# Tuning a nanobody against YkoI

The target is the putative membrane protein YkoI from Kaistia, or possibly one domain of it. The site considered here is mostly strand, comprising target residues E55 to A59, S73, L75, G79 to V81, R83 and R85, along with helical L45 and loop residues G78 and N96.

Target sequence: MSNALKPAVMALILLALSGAPAFANGCLSQSEARQAVQSGQAVSLSQLRAGIPGEVLSAQLCQSGGGLVYMVSVLVDGGQVKRLRVDATSGAVSGN

The binder is a 124-residue nanobody, whose variable loops are called CDR1, CDR2 and CDR3.

Starting sequence: QVQLVESGGGLVQAGGSLRLSCAASERLSSIKVMGWFRQAPGKEREFVAAIDLRKDKTDYADSVKGRFTISRDNNKNTISLQMNSLKPEDTAVYYCAAYVKSASYSDGLYEEHWGQGTQVTVSS

Folding the sequences together gives this model.
């Protein structure tokens, strides 16, 4: 029972469940995000940056539904900080 | 490691005013952006106001424009949020945020830091 479902065994699932600093959100650590980019599961943020409005202040790669998304804080013209979701493969931007 | 401490929250009647303060453990000159977010129960955290400390440029959410004013005090390493004409819908926990350049990030990104929050309750 517990051995087959231990958190360590579940961490064997290559999804980065244990890698999120905000833990409850399913977000990857910096090293896990690097691995996801190196393995081709995510496109690097630097490659997607041209499609992101404003100046990127922070970014975190997180699991969302059926794939990976960058949770990005941007400083837009006018000084507002917006929090955006950027699809880690297509670069599609959503959020306000 | 930047620490942020909010103060100034409390209970106030509709139409009243409060002034929030956020003290940073580092000089404001080392911080790119500081601002205020708020979170009401059962809702997601939302933007309230920010100041780009390098450009000295401020902005506000539409819902608070004309009522709230963000300001800075470089000598005290604080930002403040003057909140006037408060409404019951302004009731929330208010969080201070800061975006600070870190040598740990090789791509020029900023570290995102949050305070513990201060409760603002506006009674009707």
């Amino acid at each position: 029972m517990s051995n087959a479902l231990k958190p360590a065994v579940m961490a064997l699932i290559l999804l980065a469940l244990s890698g999120a600093p905000a833990f409850a959100n399913g977000c990857l650590s910096q090293s896990e995000a690097r691995q996801a980019v190196q393995s081709g599961q995510a496109v690097s943020l630097s490659q997607l940056r041209a499609g992101i409005p404003g100046e990127v202040l922070s970014a975190q790669l997180c699991q969302s539904g059926g794939g990976l998304v960058y949770m990005v804080s941007v400083l837009v013209d006018g000084g507002q900080v917006k929090r955006l979701r950027v699809d880690a493969t297509s670069g599609a931007v959503s959020g306000n | 490691q930047v620490q942020l401490v909010e103060s100034g929250g409390g209970l106030v009647q509709a139409g009243g005013s409060l002034r929030l303060s956020c003290a940073a453990s580092e000089r404001l000159s080392s911080i790119k952006v500081m601002g205020w977010f708020r979170q009401a129960p059962g809702k997601e955290r939302e933007f309230v106001a920010a100041i780009d400390l390098r450009k000295d440029k401020t902005d506000y959410a539409d819902s608070v424009k004309g009522r709230f004013t963000i300001s800075r005090d470089n000598n005290k390493n604080t930002i403040s949020l003057q909140m006037n004409s408060l409404k019951p819908e302004d009731t929330a926990v208010y969080y201070c945020a800061a975006y600070v350049k870190s040598a740990s990030y090789s791509d020029g990104l900023y570290e995102e830091h949050w305070g513990q929050g201060t409760q603002v309750t506006v009674s009707s």

Numbering is sequential along each chain, with no antibody scheme applied. All structures and binding outcomes here are predictions, with no measurements behind them. Each mutant is made from the current lead and compared with it. That is initially the starting design, which has no reliably modelled position on the target.

## 1. K57S and Y99L

What happens when the binder takes K57S in CDR2 together with Y99L in CDR3?

Result: The mutant is a poorer predicted binder and is dropped. It gives up a positive charge and an aromatic ring, but neither design docks convincingly. No contacts explain the decline, and the mutations' effects cannot be separated.

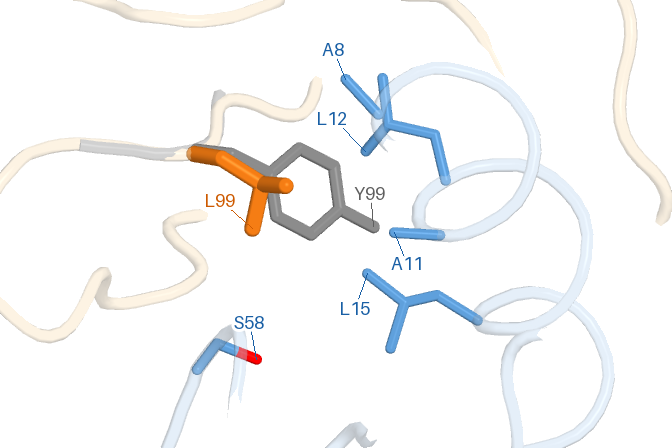
Y99L near target A8, A11, L12, L15 and S58, with the old binder overlaid on the new pose (old side chain gray, new orange, target residues blue). Here and below, any dashes link polar atoms that lie close in one sampled model; the text follows the consensus of the predictions, so the two can differ.

## 2. V33L

How does the binder respond to V33L, which adds a carbon to a CDR1 side chain?

Result: The modelled interface improves greatly, and this mutant becomes the current lead. A credible pose appears, with L33 resting against target L75 and V81. Leucine probably reaches this hydrophobic patch better than the shorter valine.

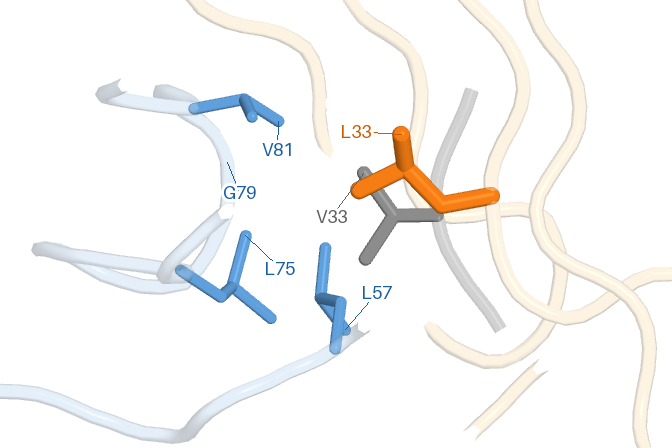
V33L with target L57, L75, G79 and V81.

## 3. Y99F

What follows from Y99F, which removes a hydroxyl in CDR3?

Result: Predicted binding is essentially unchanged, so Y99 stays. Tyrosine lies against target L57, S58 and S73 and hydrogen-bonds to S73. Phenylalanine keeps the packing without the bond, suggesting that the ring matters more than its hydroxyl.

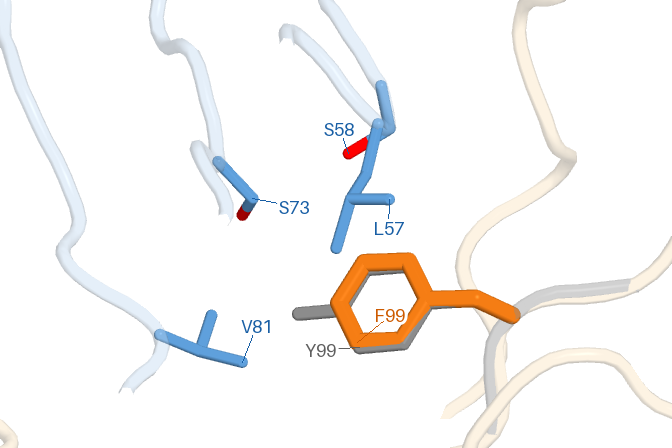
Y99F with target L57, S58, S73 and V81, the old binder overlaid on the new pose.

## 4. E112F

How does E112F, exchanging an acid for an aromatic ring in CDR3, fare?

Result: It is predicted to weaken binding sharply and is discarded. E112 hydrogen-bonds to target S58 and forms a salt bridge with R83. Phenylalanine can do neither, which probably explains why the mutant has no dependable pose.

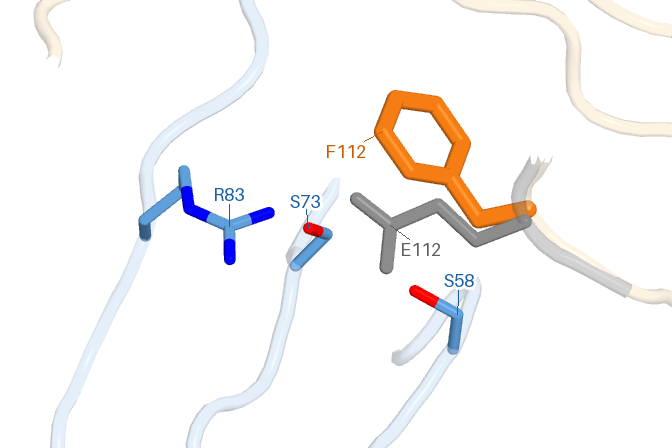
E112F with target S58, S73 and R83, the mutant overlaid on the earlier pose.

## 5. D59S

What does D59S, a change to a small neutral residue in CDR2, do?

Result: The mutant is a better predicted binder and takes over as the current lead. Aspartate sits against target G79 and Q80. Serine gives up the Q80 contact but stays against G79 and hydrogen-bonds to its backbone. A compact hydroxyl may suit this exposed backbone better than a carboxylate, which cannot donate a hydrogen bond.

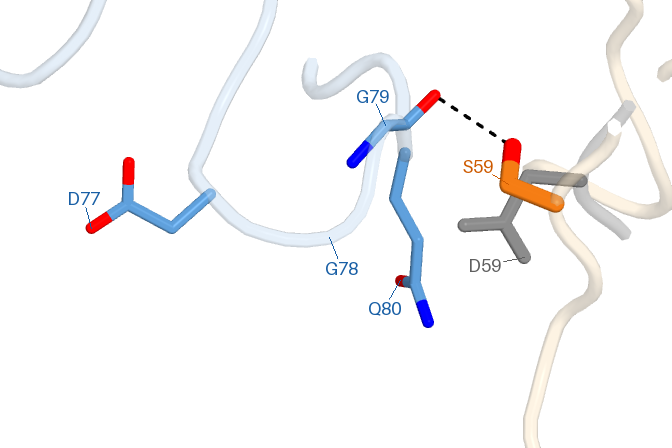
D59S with target D77, G78, G79 and Q80.

## 6. Y99V

What is the effect of Y99V, placing a small branched side chain in CDR3?

Result: The modelled interface deteriorates severely, and Y99 is retained. The tyrosine's contacts with target L57, S58 and S73 give way to an uncertain pose. Since phenylalanine is tolerated here, the likely cause is the loss of the broad ring surface.

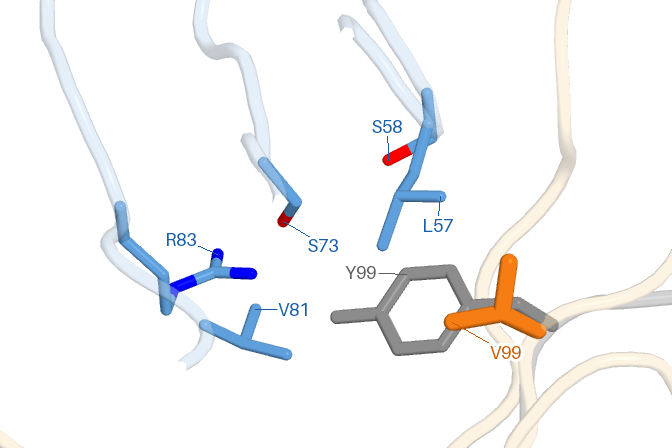
Y99V with target L57, S58, S73, V81 and R83, the mutant overlaid on the earlier pose.

## 7. G108F

What happens when G108F gives a CDR3 glycine a large side chain?

Result: The mutation is predicted to weaken binding and is left out. Glycine only grazes target V56, whereas phenylalanine settles against L45 and A59. The added contacts do not explain the decline; the loop may depend on glycine's backbone freedom.

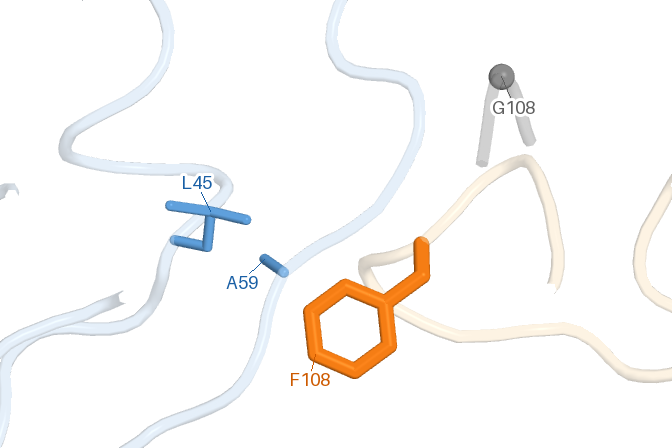
G108F with target L45 and A59, the old binder overlaid on the new pose.

## 8. Y110V

How does the binder fare with Y110V in CDR3?

Result: This mutant is a poorer predicted binder, so the current lead stands. Y110 lies against target L57, and their backbones share a hydrogen bond. With valine the pose shifts: it contacts S58 and pairs with the backbone of A59.

Binder K32 gains a salt bridge and S102 a hydrogen bond, both with target E55, while L33 contacts L75. However, Y99 loses its bond to target S73, and L109 leaves V56. The tyrosine may help hold CDR3 in register with the target strand.

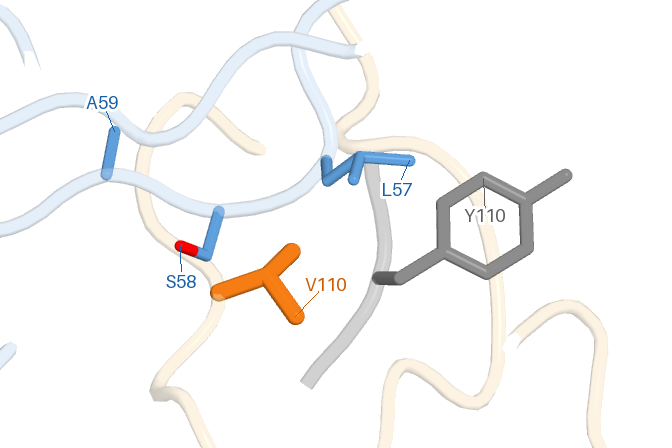
Y110V with target L57, S58 and A59, the old binder overlaid on the new pose.

## 9. L28I

What comes of L28I, which moves a side-chain branch in CDR1?

Result: Predicted binding holds about level, and L28 is kept. Neither residue touches the target consistently, which fits the neutral outcome. Binder Y99 loses its packing against target S58 at no evident cost.

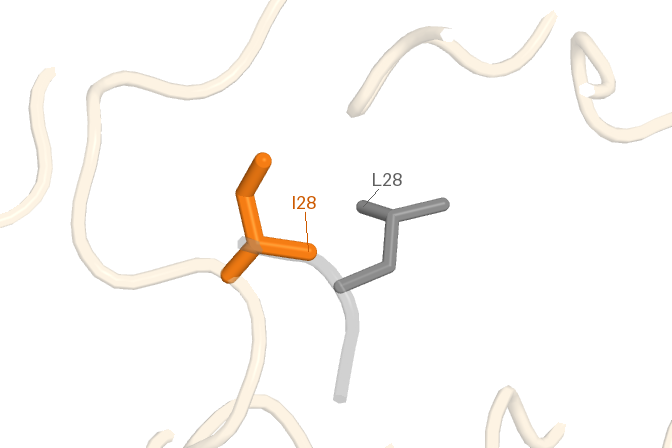
L28I, with no target residue near enough to be drawn.

## 10. Y99R and L109T

How do Y99R and L109T, both in CDR3, perform together?

Result: The pair makes a much poorer predicted binder and is set aside. Previously Y99 meets target L57, S58 and S73, and L109 meets V56; now no trustworthy pose emerges. Arginine puts a positive charge near target R83, and threonine offers less hydrophobic surface than leucine. Either or both could be responsible.

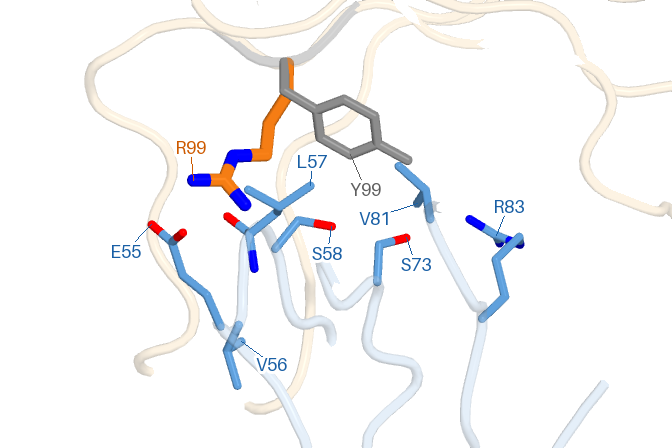
Y99R with target E55, V56, L57, S58, S73, V81 and R83, the mutant overlaid on the earlier pose.

## 11. L33N

What does L33N, bringing a polar amide into CDR1, do?

Result: It is predicted to weaken binding greatly, so leucine remains. In the current lead L33 rests on target V81, but the mutant cannot be placed with confidence. Asparagine is close to leucine in size, so its polarity is the likely problem beside this hydrophobic patch.

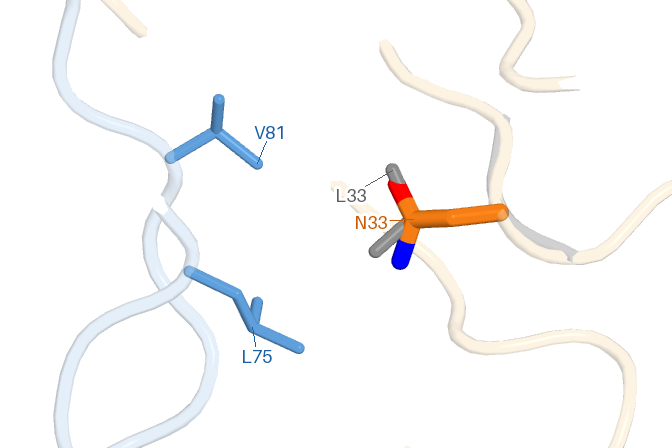
L33N with target L75 and V81, the mutant overlaid on the earlier pose.

## 12. G108P and L109Y

What follows when neighbouring CDR3 residues take G108P and L109Y?

Result: The modelled interface deteriorates, and neither mutation is kept. G108 brushes target V56 and L109 packs against it, whereas neither replacement holds a consistent contact. Binder L33 gains target L75, but Y99 loses its bond to S73. Proline's rigidity or tyrosine's bulk may disturb the loop; this mutant cannot tell us which.

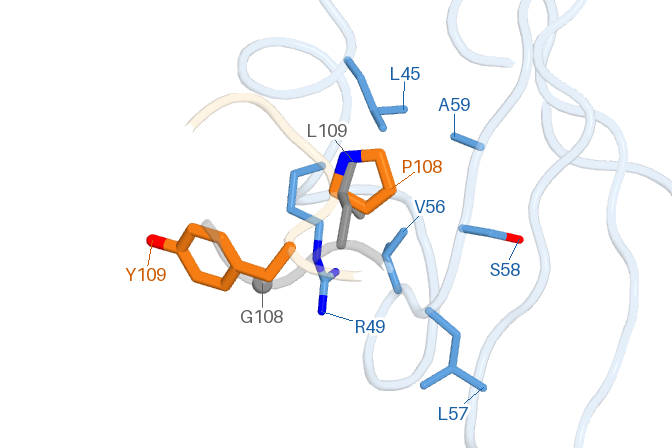
G108P and L109Y with target L45, R49, V56, L57, S58 and A59.

## 13. L33F

How does L33F, an aromatic substitution in CDR1, compare?

Result: The mutant is a far poorer predicted binder and is not carried forward. Leucine's contact with target V81 is replaced by a phenylalanine contact with L75. Alongside the valine and asparagine outcomes, this suggests that the position needs a particular size and shape as well as hydrophobicity.

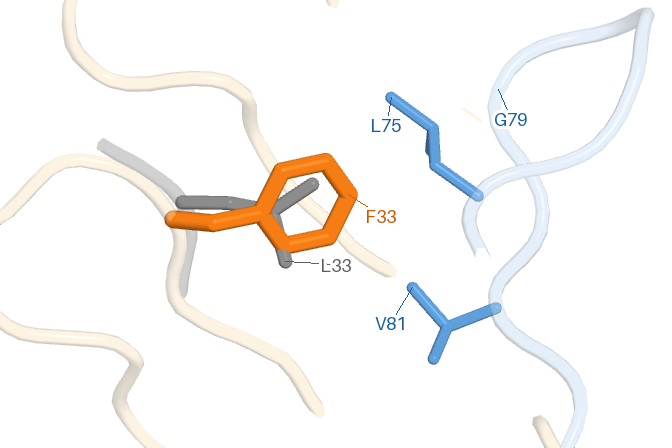
L33F with target L75, G79 and V81.

## 14. E112D

What happens when E112D shortens an acidic side chain in CDR3?

Result: The modelled interface is about as good as before, and E112 stays. Aspartate preserves the packing and hydrogen bond with target S58 and the salt bridge with R83. It loses a hydrogen bond that glutamate makes to S73 in the current lead. Given the phenylalanine outcome, the acidic group appears more important than its exact reach.

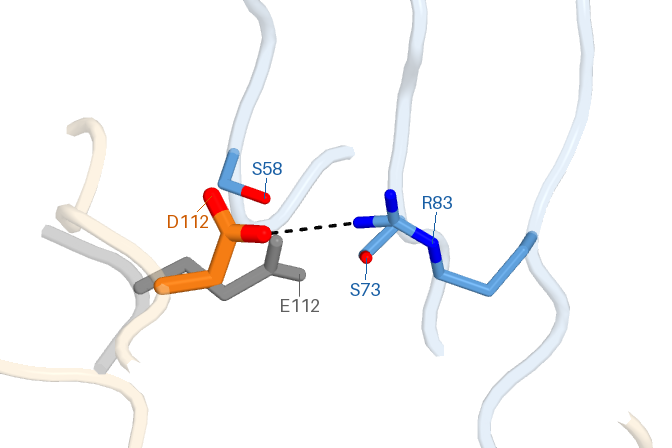
E112D with target S58, S73 and R83.

## 15. L109M

What is the effect of L109M, which puts an unbranched hydrophobic chain in CDR3?

Result: It is predicted to weaken binding and is dropped. Both residues contact target V56, although binder Y99 no longer packs against S58. That same loss is harmless with L28I, so the contacts leave this result largely unexplained. Leucine's branched shape may simply fit better.

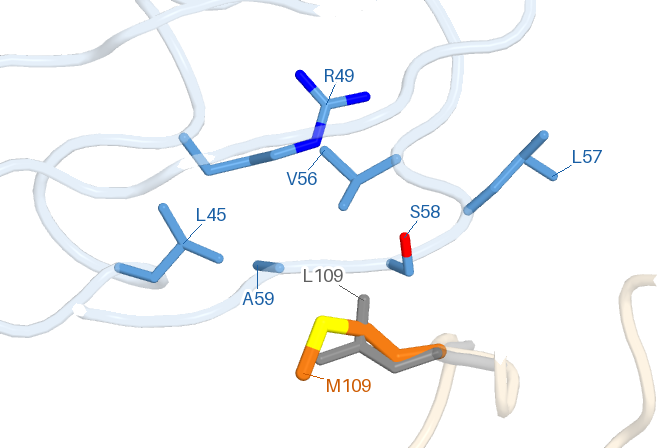
L109M with target L45, R49, V56, L57, S58 and A59.

## 16. L53F and Y105S

How do L53F in CDR2 and Y105S in CDR3 fare together?

Result: The modelled interface improves, making this mutant the current lead. Position 53 has no lasting target contact before or after, and S105 gives up the tyrosine's contact with target Q30. Elsewhere, binder S59 gains a hydrogen bond to the backbone of target G78. The benefit may come indirectly through loop shape, and neither mutation can be credited alone.

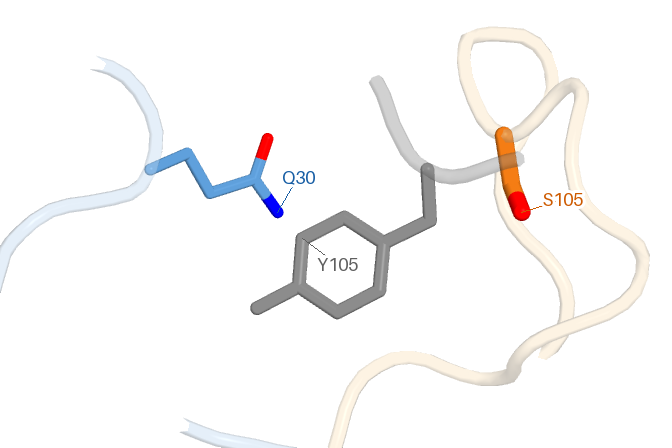
Y105S with target Q30.

## What the predictions favor

The best design overall carries V33L, L53F, D59S and Y105S. It is a far better predicted binder than the start, although its interface is modelled with only moderate confidence.

Final sequence: QVQLVESGGGLVQAGGSLRLSCAASERLSSIKLMGWFRQAPGKEREFVAAIDFRKDKTSYADSVKGRFTISRDNNKNTISLQMNSLKPEDTAVYYCAAYVKSASSSDGLYEEHWGQGTQVTVSS

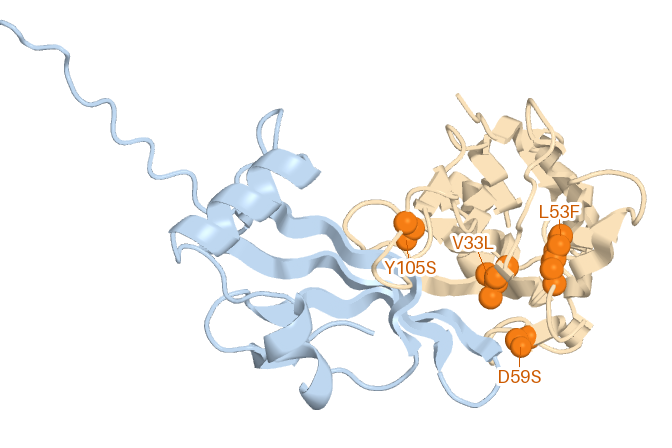
The final complex, with the target pale blue, the binder pale orange and side chains that differ from the start as orange spheres.

The predictions favor leucine at binder position 33 against target V81, an aromatic ring at 99 over L57, S58 and S73, and an acid of either length at 112 facing R83. They also favor serine over aspartate at 59, beside the backbone of target G78 and G79. Along the target's V56 and L57, the preferred CDR3 segment is glycine at 108, leucine at 109 and tyrosine at 110, whose backbone pairs with L57.

Other binder residues contribute modelled contacts but are untested by mutation. K32 lies against target L57. In the framework, F37 meets target V81 and R83, F47 meets Q80 and V81, W114 rests on R83, E44 forms a salt bridge with R85, and Y60 makes a backbone hydrogen bond to Q80.

The predictions argue against a smaller, polar or aromatic residue at binder position 33, losing the ring at 99, replacing the acid at 112 with a hydrophobic group, and reshaping positions 108 to 110, even where doing so adds contacts.